Designing a nanobody against a Bacillaceae competence protein

A tryptophan on one helix was the landmark of this site on the target, a competence protein from Bacillaceae. Two isoleucines, a glutamate and an arginine shared the helix with it, and a short strand lay alongside.

The target sequence was: MKKECILNKYIANERTMTIMPMEAIEYGTVVKEVDRTVYVKETPFDIIKENLLIGGSDFDGRRRSITYKLGMQKRLPMPINPPRNIYAFPTHAPRQFHCQWIFTEHIDHIHPVKHNKKFKSAIIFKNGEKIFTEVSPYILETQIIKSWRVRKSMEDRKDIRQ

The starting nanobody was: DVQLVESGGGLVQPGGSLRLSCAASGFTFSEYAMGWFRQAPGKEREFIGAIYRVLGETYYAVSEKGRFTISRDNSKNTLYLQMNSLRPEDTAVYYCAATDKILIKLDGLKLYDYWGQGTLVTVSS

Computed backbone of the complex, before any changes:
């Protein structure tokens, strides 16, 4: 991927697979899209917060709504752009430096990683690319299912009287 | 040795209900996603539904919407299939299956490493 894909701001889209922290002189974030890598001068969490604002919400409002509707408390999946089916979940608390954001629609499967001090899981995307993460396969499966439940709650709004 | 043993099959009248069980041994049950499949005479084995290992999450074939319920009891190493409103076309051998793969979709036959031998369900007047 070429370094000429350097942005000050990033808008998540249907090609966005993951938004991850990167320490560099000029960048806070590396974004993996299906067919390119993008470097962004903001932190992952700042990107998420701005994308929520663009979509007509804010992080704390979304967090409180999801907790109220679904009873979820930690590592809440975020409806980034529900009309375009763009949802992401964090691997850690969003303010933690190591927090990665994974876009659920692009996940194919997960492998455990054994005998590694840092990484516990590999996430394989539908395009065959992989990333490593410090969280267990159990946490990732939990986060994927939570993301599906968040998406369902956004799709069923007219029938929310359940 | 891994074993999956289905039970609870039998003859039932249309509109009736039946609960199938799948007893598992030889592996750590809680680490596996579990699926139910069936095979009618002369037909390919078909996916009914599956249950993930966390949060009680289930995934059903579209055709089984609302009539069948999958559950698991990890303390008993047992998978269940509750079948309601049974029809003659539900007549088949029912199989449970297990996978330790962590996948978004659990409906592929080739995903499952372990299979039971099946229990026959006959729905007839």
């Amino acid at each position: 991927m070429k370094k000429e894909c350097i942005l000050n701001k990033y808008i998540a889209n249907e090609r966005t697979m993951t938004i991850m922290p990167m320490e560099a002189i000029e960048y806070g974030t590396v974004v993996k899209e299906v067919d390119r890598t993008v470097y962004v001068k903001e932190t992952p969490f700042d990107i998420i917060k701005e994308n929520l604002l663009i979509g007509g919400s804010d992080f704390d409002g979304r967090r409180r709504s999801i907790t109220y509707k679904l009873g979820m408390q930690k590592r809440l999946p975020m409806p980034i752009n529900p009309p375009r089916n763009i949802y992401a979940f964090p691997t850690h608390a969003p303010r933690q430096f190591h927090c990665q954001w994974i876009f659920t629609e692009h996940i194919d499967h997960i492998h455990p990683v054994k005998h590694n001090k840092k990484f516990k899981s590999a996430i394989i995307f539908k395009n065959g690319e992989k990333i490593f993460t410090e969280v267990s396969p159990y946490i990732l499966e939990t986060q994927i299912i939570k993301s599906w439940r968040v998406r369902k709650s956004m799709e069923d709004r007219k029938d929310i009287r359940q | 040795d891994v074993q999956l043993v289905e039970s609870g099959g039998g003859l039932v009248q249309p509109g009736g209900s039946l609960r199938l069980s799948c007893a598992a041994s030889g592996f750590t049950f809680s680490e596996y996603a579990m699926g139910w499949f069936r095979q009618a005479p002369g037909k390919e084995r078909e996916f009914i539904g599956a249950i993930y290992r966390v949060l009680g999450e289930t995934y059903y074939a579209v055709s089984e919407k609302g009539r069948f319920t999958i559950s698991r009891d990890n303390s008993k190493n047992t998978l269940y299939l509750q079948m309601n409103s049974l029809r003659p076309e539900d007549t088949a051998v029912y199989y449970c299956a297990a996978t330790d793969k962590i996948l978004i979709k659990l409906d592929g036959l080739k995903l499952y490493d372990y299979w039971g031998q099946g229990t026959l369900v006959t729905v007839s007047s």

Residues are numbered sequentially along each chain, not by an antibody scheme. All structures and changes in binding were predicted by computation, and none was checked by experiment.

At the start, the binder's CDR2 loop, at positions 52 to 57, lay against the helix, while its CDR3 loop touched both helix and strand. Each design was made from the best one so far, which we will call the template, and compared with it.

The first design was L55G/D107S. Binder L55 had rested on target T142 and I145 and made a backbone hydrogen bond to R149, while binder D107 had no lasting contact. The pair was predicted to be harmful. Neither new residue engaged the target, and the nanobody shifted, with its Y52 leaving target W148 and its K101 meeting target H109. Losing the leucine's hydrophobic surface was a likely cause, although the mutations were not separated.

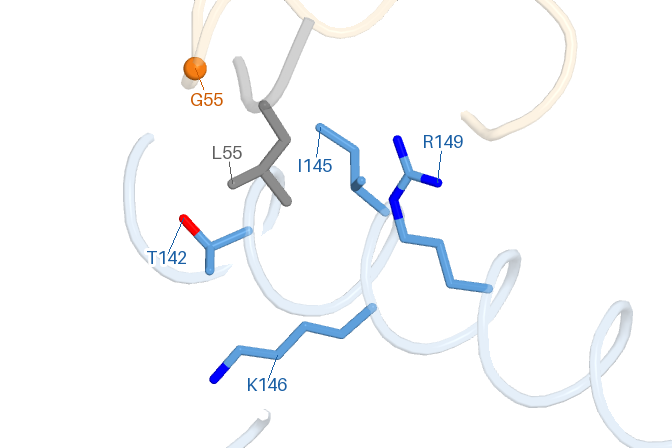
Binder mutation L55G near target T142, I145, K146 and R149, with the old side chain in gray, the new residue in orange and target residues in blue. Here and below, any dashes link polar atoms that lie close in one sampled model; the discussion ignores those that don't recur across predictions.

Next came Y52K/L103P. Binder Y52 had leaned on target I145 and W148, and binder L103 on target H109. This design was expected to reduce affinity sharply. It could not be placed reliably on the target, so there were no new contacts to read. Lysine removed an aromatic face and proline may have distorted CDR3, and either could have been responsible.

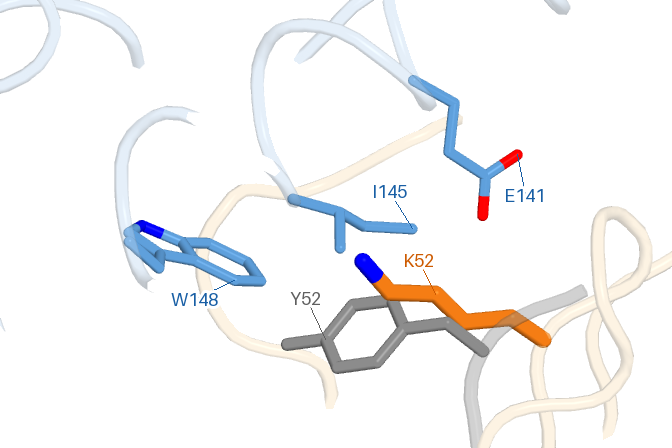
Binder mutation Y52K beside target E141, I145 and W148.

L55D/I102N also changed both loops. Binder L55 had covered target T142 and I145, while binder I102 had sat among target I110, P137 and E141, its backbone hydrogen-bonded to that of I110. The combination was predicted to be very harmful. No dependable arrangement of the complex emerged. Plausibly, polar groups were costly to bury where two hydrophobic side chains had been.

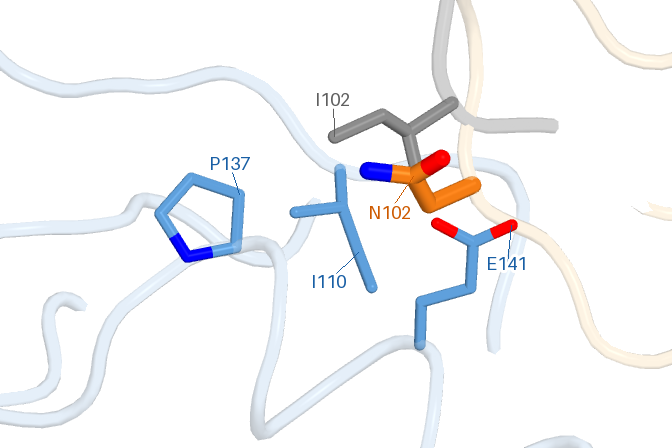
Binder mutation I102N among target I110, P137 and E141.

L55F/I102V revisited the same two residues, the leucine on the target's helix and the isoleucine beside its strand. These mutations were expected to enhance affinity, and the design became the template. Binder F55 lay across target T142, I145, K146 and R149, though without the backbone hydrogen bond, and V102 kept the isoleucine's contacts. Nearby, binder R53 reached target Y138, and binder V54 added contact with I145 and a backbone hydrogen bond to E141. The broad ring may have seated CDR2 better, but the credit belonged to the pair.

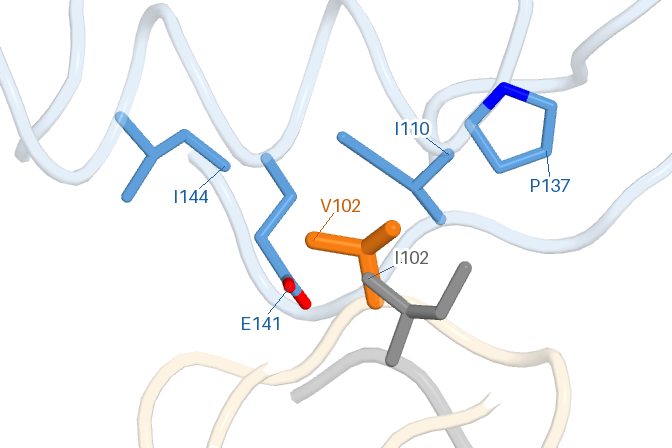
Binder mutation I102V with target I110, P137, E141 and I144.

The following design carried V54W alone. In the template, this valine touched target Y138, E141 and I145. A large reduction in affinity was expected, and the nanobody no longer had a well-defined position on the target. The valine sat close against the helix, so there was probably too little room for an indole ring.

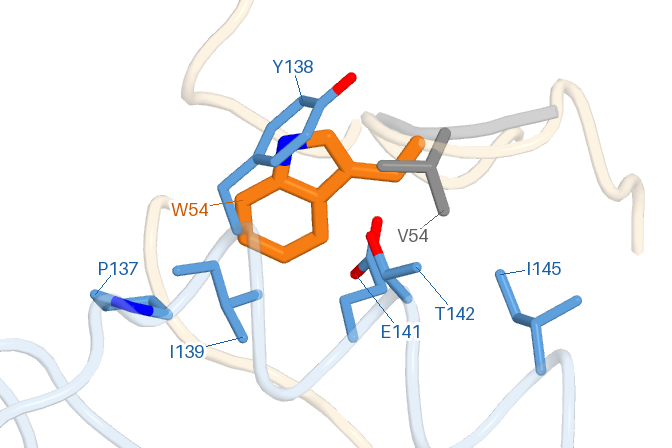
Binder mutation V54W, laid onto the template's pose, near target Y138, E141, T142 and I145.

Y52K was then tried by itself, replacing a tyrosine that now contacted target E141, I145 and W148. It was predicted to be strongly harmful. The lysine touched those same residues, while binder V54 gained target T142 and binder F55 lost K146. These small differences hardly explained the result. Perhaps a thin, flexible chain covered the isoleucine and tryptophan less well than a flat ring did.

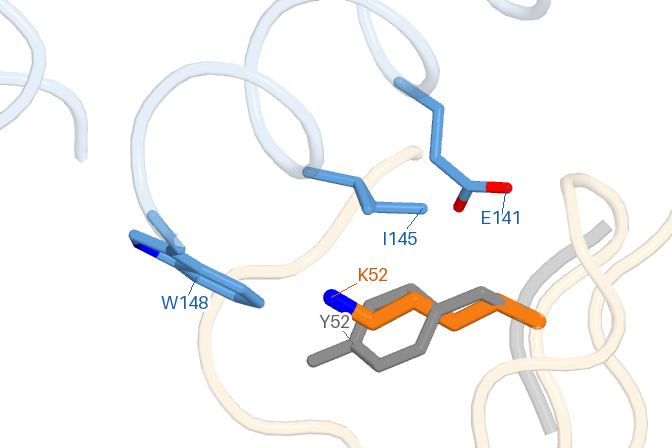
Binder mutation Y52K against target E141, I145 and W148.

In CDR3, K101W replaced a lysine that lay against target H111. The mutation was expected to reduce affinity greatly. Tryptophan still touched H111, and binder F55 gained a backbone hydrogen bond to target R149, but binder V54 lost its hold on target E141 and binder D100 left target P112. The bulky ring may have disturbed the seating of both loops.

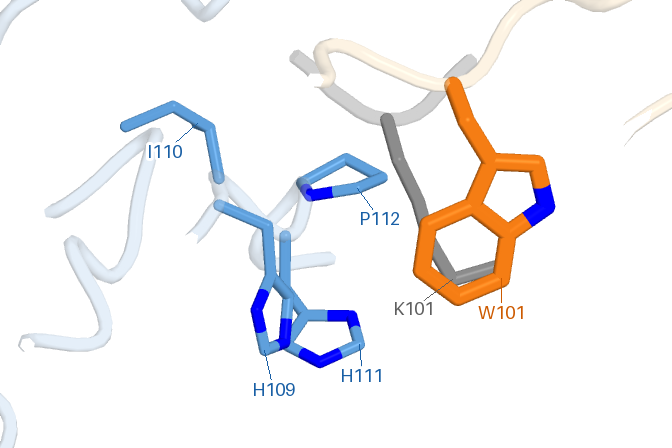
Binder mutation K101W alongside target H109, I110, H111 and P112.

R53H/E57W changed two charged residues in CDR2. Binder R53 had touched target Y138 and held E141 through a salt bridge and a backbone hydrogen bond, while binder E57 had touched target I145 and paired with R149. Together the mutations were predicted to be severely harmful. The modelling gave no trustworthy complex. Removing the partners of both target charges was a reasonable explanation, though the added bulk could also have mattered.

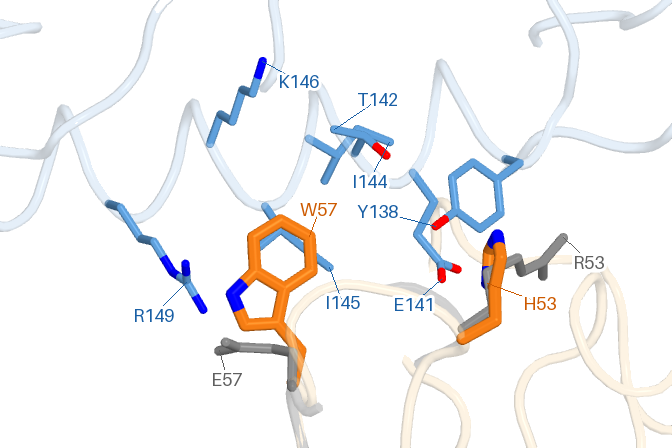
Binder mutations R53H/E57W, laid onto the template's pose, with target Y138, E141, I145 and R149.

With Y52W, the tyrosine lying on target E141, I145 and W148 gave way to a larger aromatic residue. This was predicted to be harmless but no real gain, so the template stayed as it was. Tryptophan made the same contacts, suggesting that either flat ring could cover this patch.

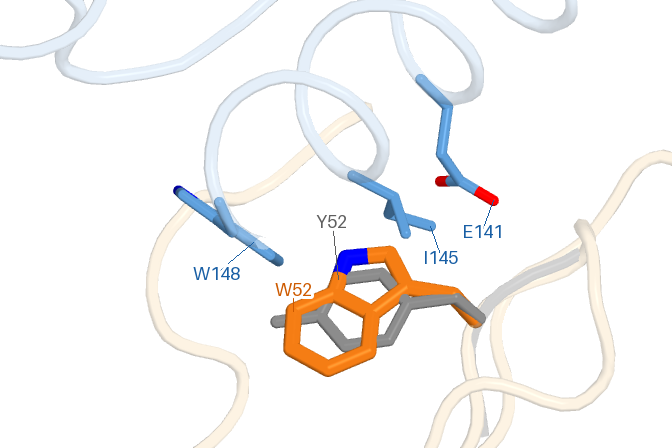
Binder mutation Y52W next to target E141, I145 and W148.

V102I/I104V lengthened one CDR3 side chain and shortened another. Binder V102 had contacted target I110, P137 and E141, and binder I104 had rested on target I144 and W148. Affinity was expected to fall steeply. I102 kept the valine's neighbours but lost the backbone hydrogen bond to target I110, and V104 touched target I107 and W148 but no longer I144. The backbone hydrogen bonds from CDR2 to target E141 also disappeared. Since isoleucine at 102 had paired with the strand in the starting design, suspicion fell on the shorter residue at 104, or on the combination.

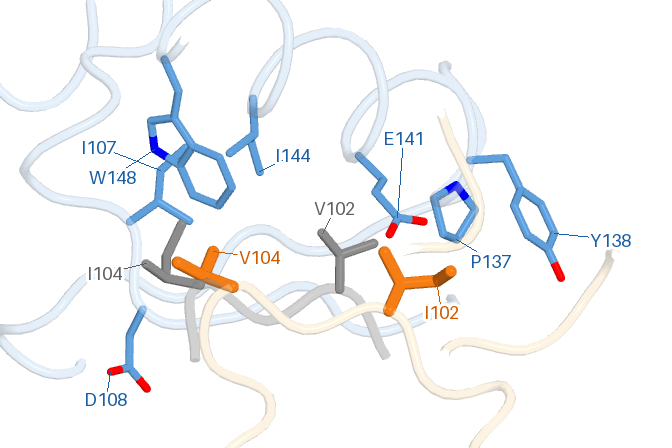
Binder mutations V102I/I104V with target I107, P137, E141, I144 and W148.

Y52R put another side chain in place of the tyrosine that met target E141, I145 and W148. It was predicted to be helpful, and it joined F55 and V102 in the template. Arginine kept those contacts and added a salt bridge to E141, although binder R53 and V54 lost their backbone hydrogen bonds to that glutamate and F55 left target K146. Charge alone was an unlikely reason, given how lysine had fared. Arginine's flat guanidinium group could probably cover the surface much as a ring did while also pairing with the acid.

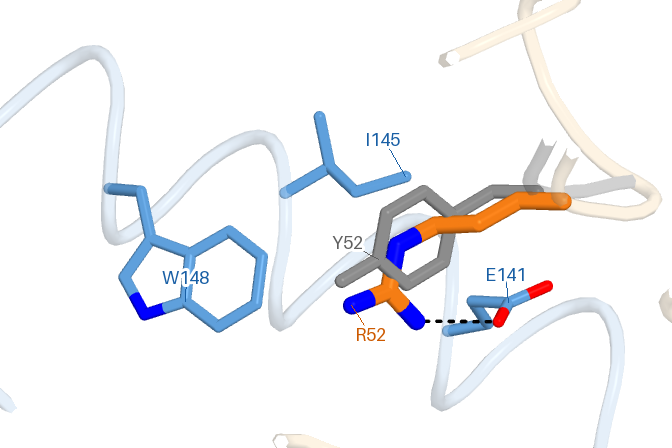
Binder mutation Y52R facing target E141, I145 and W148.

G108R added a side chain at a CDR3 glycine that had made no persistent contact with the target. The mutation was expected to enhance affinity and was carried forward. Binder R108 formed a salt bridge with target D108, which shared its number by coincidence. The gain probably came from reaching an acid at the edge of the site without giving up other contacts.

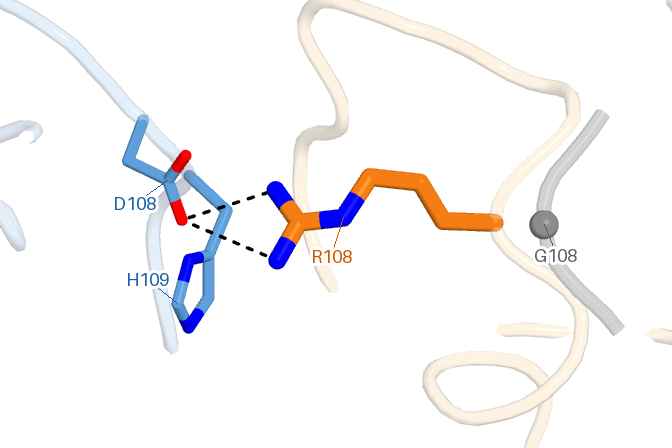
Binder mutation G108R near target D108 and H109.

On that template, D100N altered an aspartate that touched target P112 and formed a salt bridge with target K114. The change was predicted to be harmless, with affinity about the same, and it was not kept. Asparagine stayed on P112 but lost the salt bridge. That charge pair apparently contributed little, perhaps because a lysine on a loop can remain mobile and well hydrated.

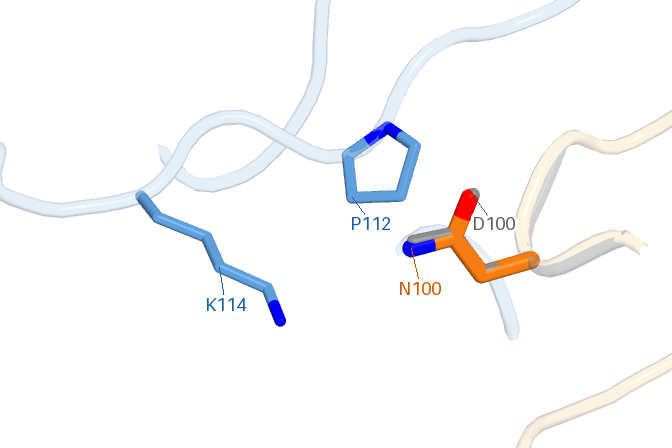
Binder mutation D100N beside target P112 and K114.

V102L replaced the valine that nestled among target I110, P137 and E141 and paired with the strand's backbone. It was predicted to be highly harmful. Leucine preserved the backbone hydrogen bond but left P137 for target L140 and I144, and binder R52 and E57 both lost contact with target I145. A longer side chain, branching farther from the backbone, may have fitted differently enough to nudge CDR2 off part of the helix.

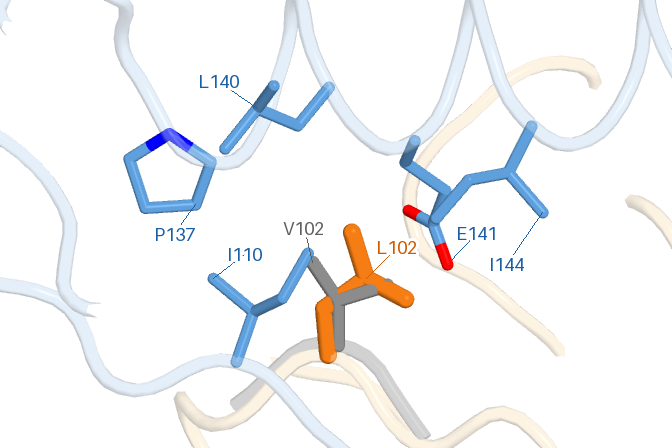
Binder mutation V102L among target I110, P137, L140, E141 and I144.

In R52N, an amide replaced the arginine that spanned target E141, I145 and W148 and paired with the glutamate. This was expected to reduce affinity by a wide margin. Asparagine only grazed E141 and I145, while binder E57 lost target I145 and binder I104 lost target D108. It was probably too short to cover the patch, and it had no charge to offer.

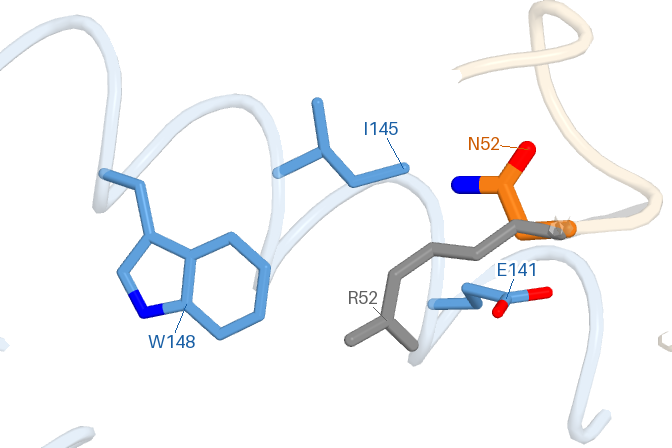
Binder mutation R52N with target E141, I145 and W148.

R52K exchanged that same arginine, on target E141, I145 and W148, for another positive residue. The mutation was predicted to be harmful, though less so than asparagine. Lysine touched E141 and I145 but made no salt bridge and missed W148. Binder V54 regained its backbone hydrogen bond to E141, and binder I104 lost target D108. Again the likely lesson was that this position depended on shape and reach, which charge could not replace.

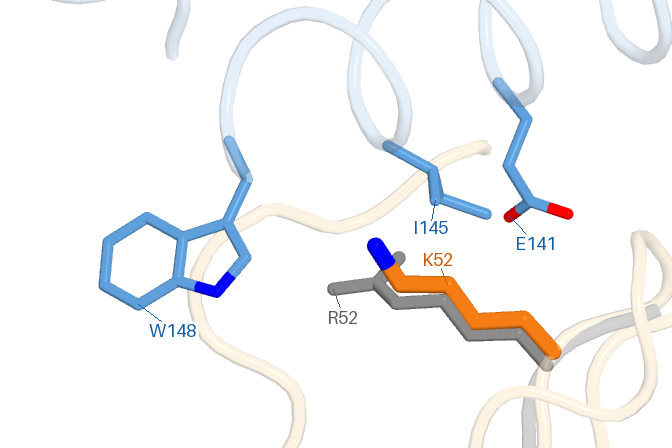
Binder mutation R52K near target E141, I145 and W148.

The best design overall carried Y52R/L55F/I102V/G108R. It was predicted to bind far better than the starting nanobody, and its interface was modelled with confidence.

Its sequence was: DVQLVESGGGLVQPGGSLRLSCAASGFTFSEYAMGWFRQAPGKEREFIGAIRRVFGETYYAVSEKGRFTISRDNSKNTLYLQMNSLRPEDTAVYYCAATDKVLIKLDRLKLYDYWGQGTLVTVSS

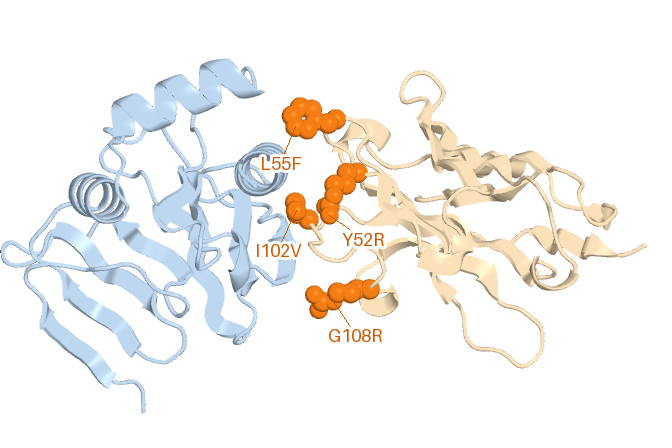
The whole final complex, with the target in pale blue, the binder in pale orange and the side chains of Y52R/L55F/I102V/G108R as orange spheres.

So what did this target want from a binder? Along the helix, the predictions favored a CDR2 that covered target I145 and W148 and matched the charges nearby. Binder position 52 did best with a long side chain ending in a flat group, with arginine ahead of tyrosine and tryptophan. Binder R52 and R53 paired with target E141, and binder E57 with target R149. Between them, the favored design had a compact valine at 54 and a hydrophobic residue at 55, where phenylalanine was helpful in company with V102.

In CDR3, the predictions favored a small, beta-branched residue at binder position 102, with its backbone bonded to target I110, an isoleucine at 104 reaching target I144 and W148, and an arginine at 108 for target D108. The charge on binder D100 appeared dispensable. They argued against lysine or asparagine at binder position 52, tryptophan at 54 or 101, and leucine at 102. Less certainly, because these were tried only in pairs, they also argued against glycine or aspartate at 55, asparagine at 102, proline at 103, valine at 104, and giving up the charges at 53 and 57.